Editing an antibody against the toxin RelE

One arginine stands out on a helix of the target, held by three consecutive light-chain residues of the starting antibody Fv. The target is the addiction module toxin RelE, from the unclassified Microgenomates group.

Target sequence: MASYLVRIPRSVEKHLNKIPLPVQNRLLTALDKLNQDPSLGFKLKGKLAKYHKYRVGDYRILYAFDTKTKTIEILAIEHRQGVYK

Starting design: VH: QVQLLESGGKLVKPGGSLRLSCAASGFTFSDHHMIWIRQAPGKGLEWISYISPDGDEIIYADSLMGRFTISRDNAKNSLYLQMNSLRTEDTAVYYCARPRSAEDGVWTPDYNAIHWGQGTLVTVSS VL: DIVMTQSPLSLPVTPGEPASISCRSSQSVEDSDGDNYLEWYLQKPGQSPQLLIYLAYRRASGVPDRFSGSGSGTDFTLKISRVEAEDAGVYYCMQFLETKITFGGGTKVEIK

Folding the sequences together gives this model.
Amino acid sequence: MASYLVRIPRSVEKHLNKIPLPVQNRLLTALDKLNQDPSLGFKLKGKLAKYHKYRVGDYRILYAFDTKTKTIEILAIEHRQGVYK
Amino acid sequence: QVQLLESGGKLVKPGGSLRLSCAASGFTFSDHHMIWIRQAPGKGLEWISYISPDGDEIIYADSLMGRFTISRDNAKNSLYLQMNSLRTEDTAVYYCARPRSAEDGVWTPDYNAIHWGQGTLVTVSS
Amino acid sequence: DIVMTQSPLSLPVTPGEPASISCRSSQSVEDSDGDNYLEWYLQKPGQSPQLLIYLAYRRASGVPDRFSGSGSGTDFTLKISRVEAEDAGVYYCMQFLETKITFGGGTKVEIK
């Protein structure tokens, strides 16, 4: 089965690699899952409607994908803020 | 291409000291966690130490009993292992390794592999 | 620490026959999302370990489909459906659920 081409910007890579290793491993595993099925995340609303989020513990992966080109663009990997996440 | 090259392994007497080096290339060394793993002759693999990208978090295997110190010099793309009070049971091939990480550009499912150096042999013998 | 126990320690195999290697962990290596943080490595004489299987069942790039991984939680298996001469070496399981990774004791596969 053809998987999606996942593109990771330099700034996202730099941030991801500094996250504590056990959490980084969970985030990398999430990228493996999205590589196979980017519809696993939740679509965002409003101005960000072309983007999706995928939760991993206290983090989220923000991304967009295109089913025609089979590509995923990783926008950000962010720590969810305390009670208002 | 990721490359890790260990050096400094040699024959030392028990109670001696030795510093191992690992030269890294092909990736932005300062952005990555690093580990040392060793393998005694004819034995299995043993993780021995970890250091975070900026050096703020360091963890050692309990078996080292405070005798080894991991460090890094991000300006020189180098990882180090200072070994003191060496014992015959420290005889091993020592591997520098980079854990799973993201790399610039395109993610592939195989990015989750540890990248290993070729190893450097430390022999502790009278 | 999570202790990894492999069996058998030595496995002589006739070329063309199947091989099976067991790995058990003292604690679950499965995270809350159901992913198992277990890898299988092959170390050939004089070489560093090479990845065969990640996340318990996924083959690394370039690994032949005669290799398969299975299991979850604490009990994992590596199978080689038809052993070939180049498969000789020591096989290790490894967990990486936590920063402190641990390896099984190894299984030496010998071609008879």

All structures are computed, and each outcome reflects how a model scores the interface, with nothing measured. Antibody residues are marked HC or LC for heavy or light chain and numbered sequentially along each; unmarked residues are the target's. Each variant is compared with the parent sequence, the best design so far.

What does HC N112M do in CDR-H3? Prediction: it is superior by the score and becomes the parent sequence. The asparagine only grazes Asp32, whereas methionine rests against Leu28. A flexible, nonpolar side chain probably makes a better cover for this helical leucine.

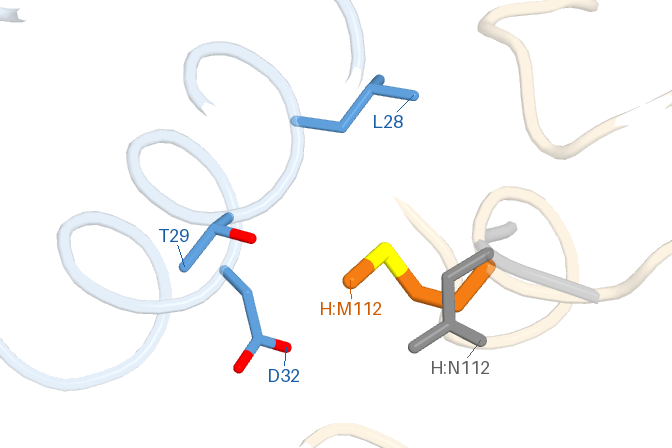
HC N112M, with the old side chain gray, the new one orange, and target Leu28, Thr29 and Asp32 blue. Dashes in these pictures mark polar contacts in a single prediction; the text counts only contacts that most of the models share.

How does HC W107T + LC R58L + LC E98W fare? Prediction: it is expected to weaken binding. In CDR-H3, threonine still touches Val6 but loses tryptophan's backbone hydrogen bond there and its packing against Leu31, Asp32 and Asn35. LC Leu58 gives up a salt bridge to Asp32, while LC 98 stays marginal. Either loss could matter.

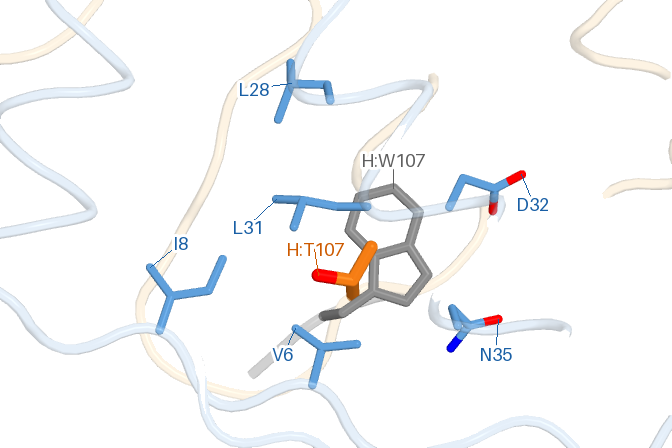
HC W107T beside Val6, Leu31, Asp32 and Asn35.

And HC H32F + HC V106R + HC W107Y? Prediction: modelled affinity decreases. HC Tyr107 keeps tryptophan's contacts, adding Leu28 and a hydrogen bond to Asp32, and HC Phe32 still meets Asn17. HC Arg106 loses valine's packing on Leu5 of the target's strand. These contacts do not single out a cause.

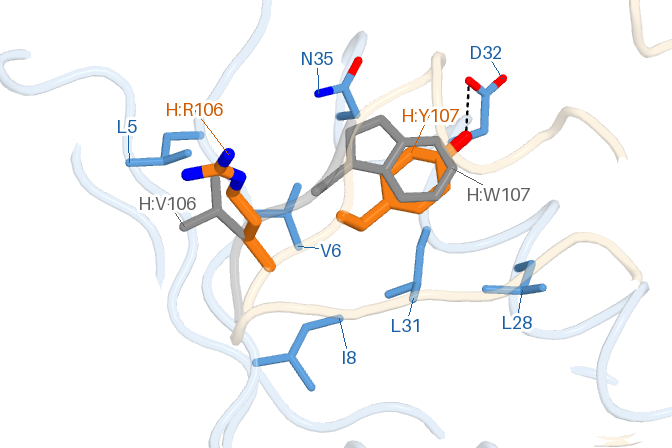
HC W107Y + HC V106R near Leu5, Val6, Leu28 and Asp32.

What follows from HC A102V in CDR-H3? Prediction: computed affinity is about unchanged, so the parent sequence stays. Valine keeps the backbone hydrogen bond to Asn17 and also reaches Ile8, Glu13 and Leu16. There appears to be room for two more methyl groups, without a clear reward.

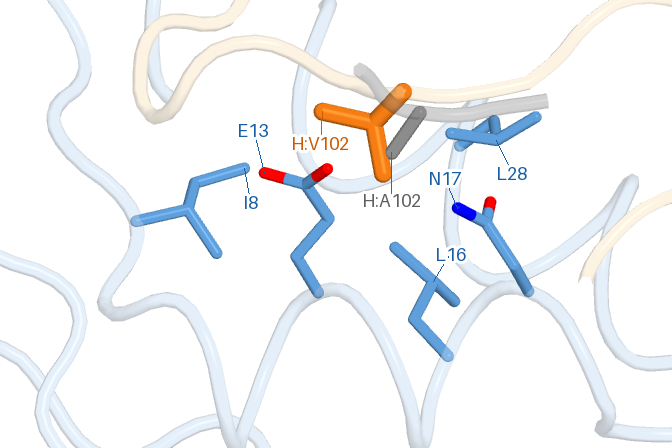
HC A102V among Ile8, Glu13, Leu16 and Asn17.

Where does HC H32N + HC D54G + HC A102I land? Prediction: level with the parent sequence by the score. Isoleucine trades the Asn17 hydrogen bond for nonpolar contact with Ile8, Leu16, Leu28 and Leu31. HC Asn32 lets go of Asn17, and HC Gly54 loses a faint contact with Lys18. Gains and losses may cancel.

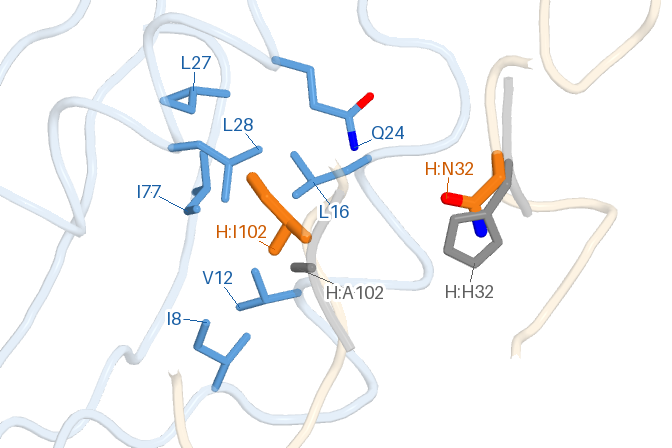
HC A102I + HC H32N, with Ile8, Leu16, Gln24 and Leu28.

What happens with LC Y37L in CDR-L1? Prediction: modelled binding holds steady. Tyrosine lies against Asn25 and Arg26 and hydrogen-bonds to Thr29, while leucine only brushes this helix. New contacts elsewhere, including a backbone hydrogen bond from LC Phe96 to Asn25, may compensate.

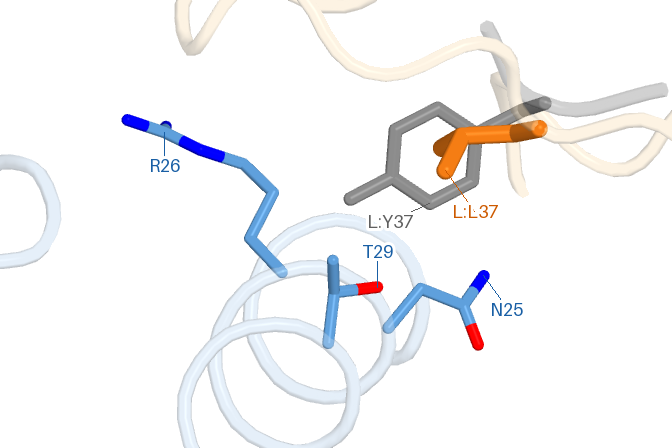
LC Y37L facing Asn25, Arg26 and Thr29.

What about HC G105D + LC T99P? Prediction: the pair is expected to destabilize the complex. HC Asp105 keeps glycine's backbone hydrogen bonds to Ile8 and Glu13, and LC Pro99 closes on Pro22. However, HC His32 and HC His33 lose contacts with Asn17. A carboxylate near Glu13 may be unwelcome, or proline may strain CDR-L3.

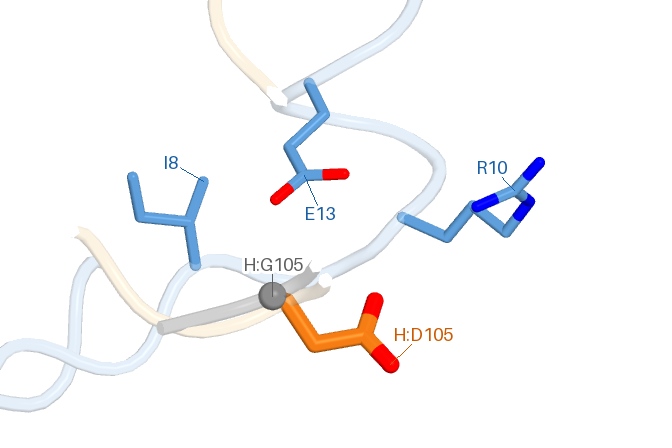
HC G105D near Ile8, Arg10 and Glu13.

What does LC R58L do alone, in CDR-L2? Prediction: it is inferior by the score. Arginine forms a salt bridge with Asp32 and leans on Gln36, and leucine does neither. The charge pair therefore seems valuable, and its loss may explain part of the earlier result containing this edit.

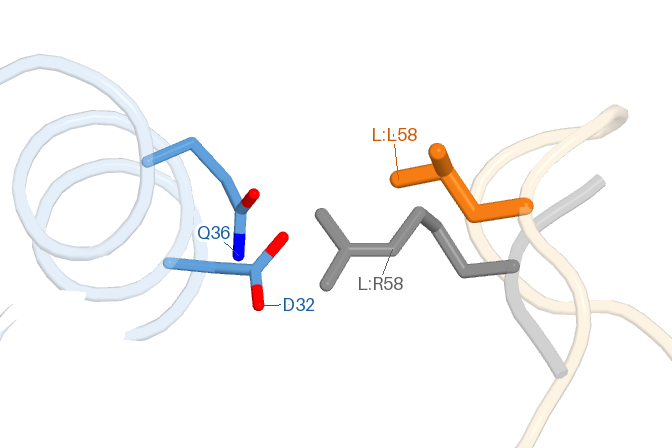
LC R58L opposite Asp32 and Gln36.

How does LC Y37P compare? Prediction: computed affinity hardly moves. Proline loses tyrosine's hold on Asn25, Arg26 and Thr29. Together with the leucine variant, this suggests that a well-connected residue can contribute little on balance.

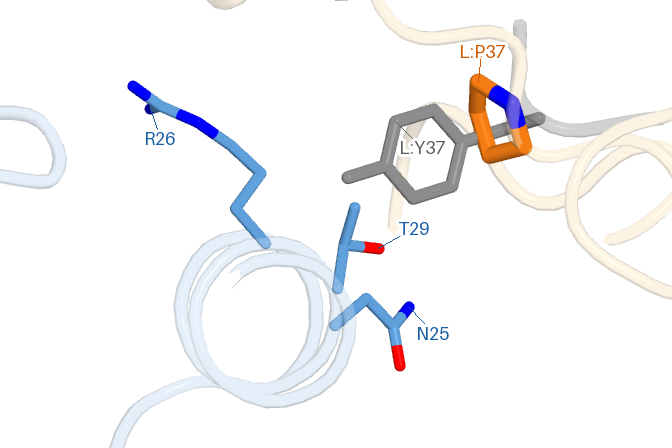
LC Y37P alongside Asn25, Arg26 and Thr29.

What comes of HC A102Y + HC M112V? Prediction: it is expected to diminish binding. HC Tyr102 adds contact with Ile8 and Glu13, but the short HC Val112 no longer reaches Leu28. Losing methionine's packing is a plausible cause, though the bulky tyrosine may share the blame.

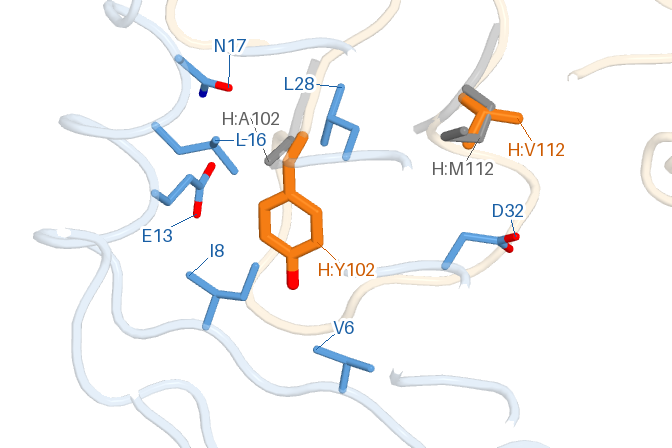
HC A102Y + HC M112V, with Ile8, Glu13, Asn17 and Leu28.

And HC Y50S + HC S101A? Prediction: essentially a tie by the score. In CDR-H2, serine gives up most of tyrosine's contact with Leu21, while HC 101 only skims Asn17, Gln24 and Leu28 either way. Neither original side chain seems essential.

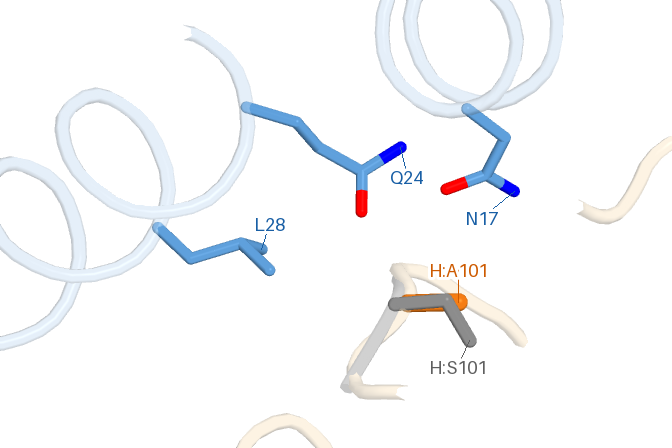
HC S101A near Asn17, Gln24 and Leu28.

What is the effect of LC L97N in CDR-L3? Prediction: modelled affinity decreases. Leucine only grazes Pro22 and asparagine makes no lasting contact, which explains little. The effect may be indirect, since contacts with Asn17, Ile19 and Arg26 disappear elsewhere.

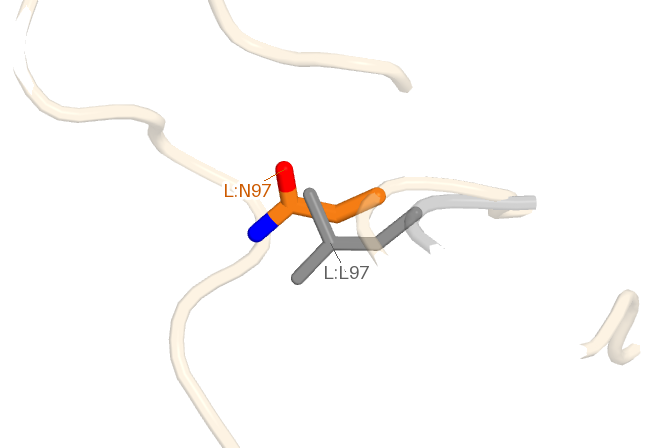
LC L97N, with no target residue near enough to draw.

How does HC D104V + LC D35T turn out? Prediction: computed binding stays about the same. Valine exchanges a backbone hydrogen bond to Glu13 for packing on Pro9, Arg10 and Glu13. Threonine replaces a salt bridge to Lys33 with a hydrogen bond, and LC Asp33 switches from Arg26 to Lys33, perhaps covering the loss.

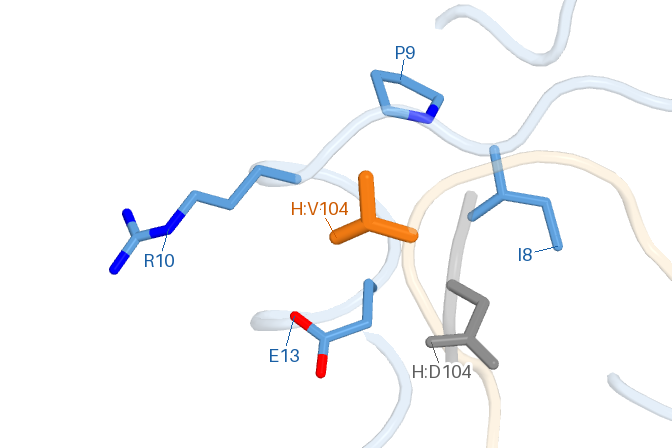
HC D104V beside Pro9, Arg10 and Glu13.

What does HC R100P + HC W107F bring to CDR-H3? Prediction: it is expected to strengthen binding, and it becomes the parent sequence. Phenylalanine keeps the backbone hydrogen bond to Val6 and the packing on Val6, Leu31 and Asp32. Proline loosens arginine's grip on Asn25 and Leu28, while HC Ala102 gains Glu13 and Leu16. Proline may favor a useful loop shape, or the smaller ring may fit better; neither edit is tested alone.

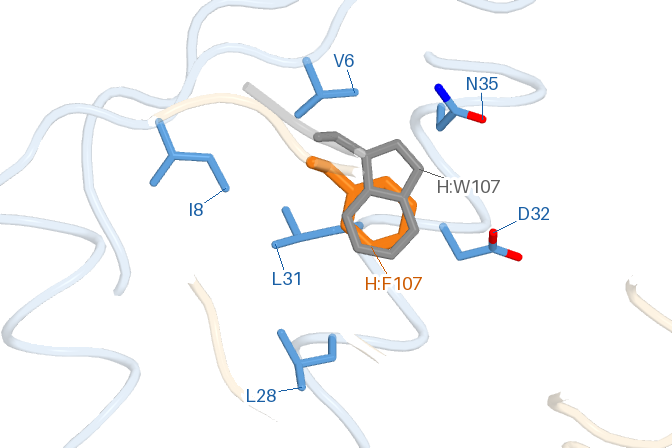
HC W107F among Val6, Leu28, Leu31 and Asp32.

What about LC D35P + LC Y37R in CDR-L1? Prediction: this variant is inferior by the score. Proline removes the salt bridge to Lys33. Arginine puts positive charge beside Arg26, which loses its bridge to LC Asp33. Since uncharged replacements are tolerated at both positions, repulsion is a reasonable suspect, although proline's rigidity could contribute.

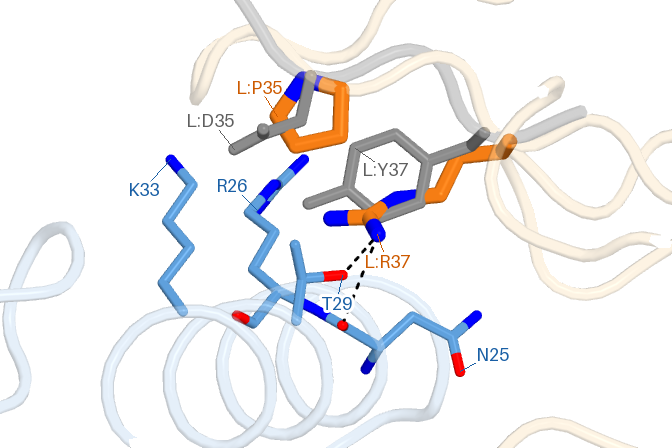
LC Y37R + LC D35P facing Asn25, Arg26, Thr29 and Lys33.

Where does HC M112W + LC T99M lead? Prediction: it destabilizes the modelled complex. Tryptophan retains Leu28 and adds Thr29, and LC Met99 settles onto Leu21 and Pro22. Meanwhile LC Tyr37 and LC Tyr54 lose packing on Thr29 and Asp32, respectively, so the added bulk may displace neighbours.

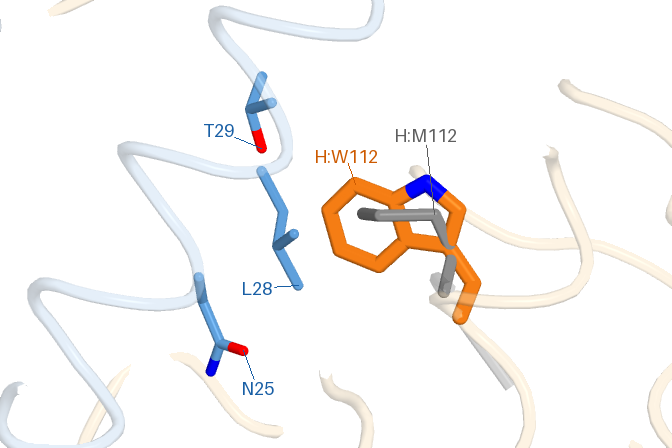
HC M112W beside Asn25, Leu28 and Thr29.

How does HC T28N + HC A102V + HC V106Q fare? Prediction: computed affinity increases, making this the parent sequence. HC Val102 adds Ile8, HC Asn28 packs against Arg10 in place of a hydrogen bond, and HC Gln106 eases off Leu5. Elsewhere, HC Asp54 gains a salt bridge to Lys18 and HC Phe107 reaches Leu28. HC A102V alone is neutral in an earlier parent sequence, so the gain may depend on the other edits or the changed loop.

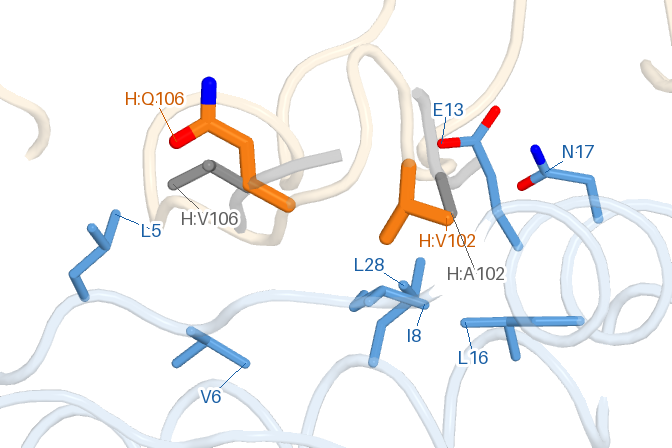
HC A102V + HC V106Q near Leu5, Ile8, Glu13 and Leu16.

What happens with HC D31Y + HC H32Q + LC T99V? Prediction: it is expected to weaken binding. In CDR-H1, tyrosine forfeits the salt bridge to Arg10, glutamine loses Asn17, and neighbouring HC His33 loses its hydrogen bonds to the target's backbone. These polar losses probably outweigh the new packing of LC Val99 on Leu21 and Pro22.

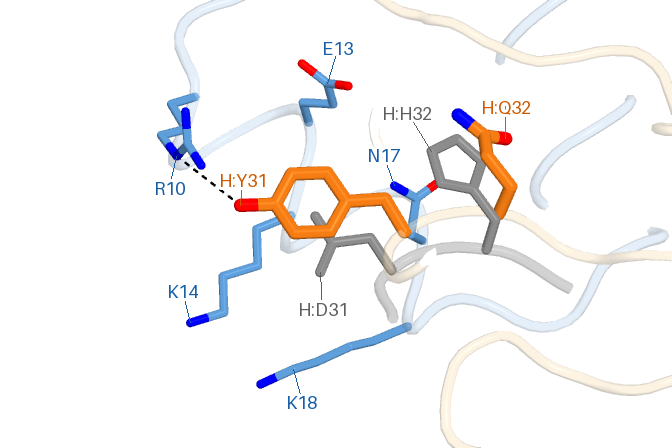
HC D31Y + HC H32Q, with Arg10, Glu13, Lys14 and Asn17.

The best design overall carries HC T28N + HC R100P + HC A102V + HC V106Q + HC W107F + HC N112M, and it is far superior to the start by the score, with a confidently predicted interface.

Final design: VH: QVQLLESGGKLVKPGGSLRLSCAASGFNFSDHHMIWIRQAPGKGLEWISYISPDGDEIIYADSLMGRFTISRDNAKNSLYLQMNSLRTEDTAVYYCARPPSVEDGQFTPDYMAIHWGQGTLVTVSS VL: DIVMTQSPLSLPVTPGEPASISCRSSQSVEDSDGDNYLEWYLQKPGQSPQLLIYLAYRRASGVPDRFSGSGSGTDFTLKISRVEAEDAGVYYCMQFLETKITFGGGTKVEIK

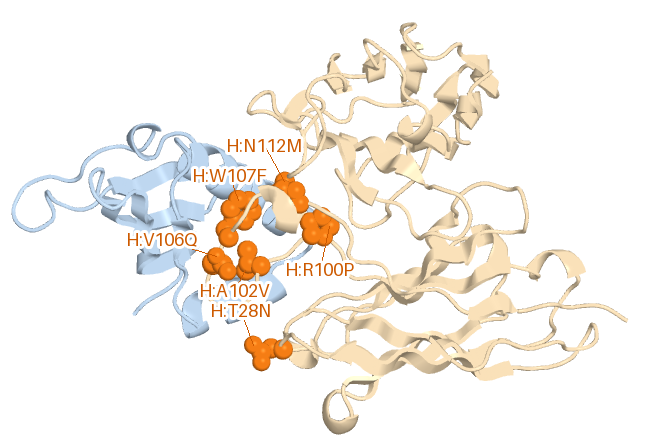
The final complex, with the target pale blue, the binder pale orange and side chains that differ from the start as orange spheres.

What does this target want from a binder? The predictions favor a CDR-H3 that pairs its backbone with Val6 and Ile8 and covers the nonpolar surface around Leu16, Leu28 and Leu31. Methionine at HC 112 has the clearest support. Phenylalanine at HC 107, proline at HC 100 and valine at HC 102 succeed in combinations, with glycine retained at HC 105.

Around that core, the predictions favor complementary polar groups: LC Arg58 for Asp32, HC Asp31 for Arg10, HC His32 and HC His33 near Asn17, and CDR-L1 aspartates for Arg26 and Lys33. They tolerate smaller residues at LC 37 and HC 50. They disfavor leucine at LC 58 and asparagine at LC 97 and, on the weaker evidence of combined edits, positive charge beside Arg26 and a much shorter or bulkier side chain at HC 112.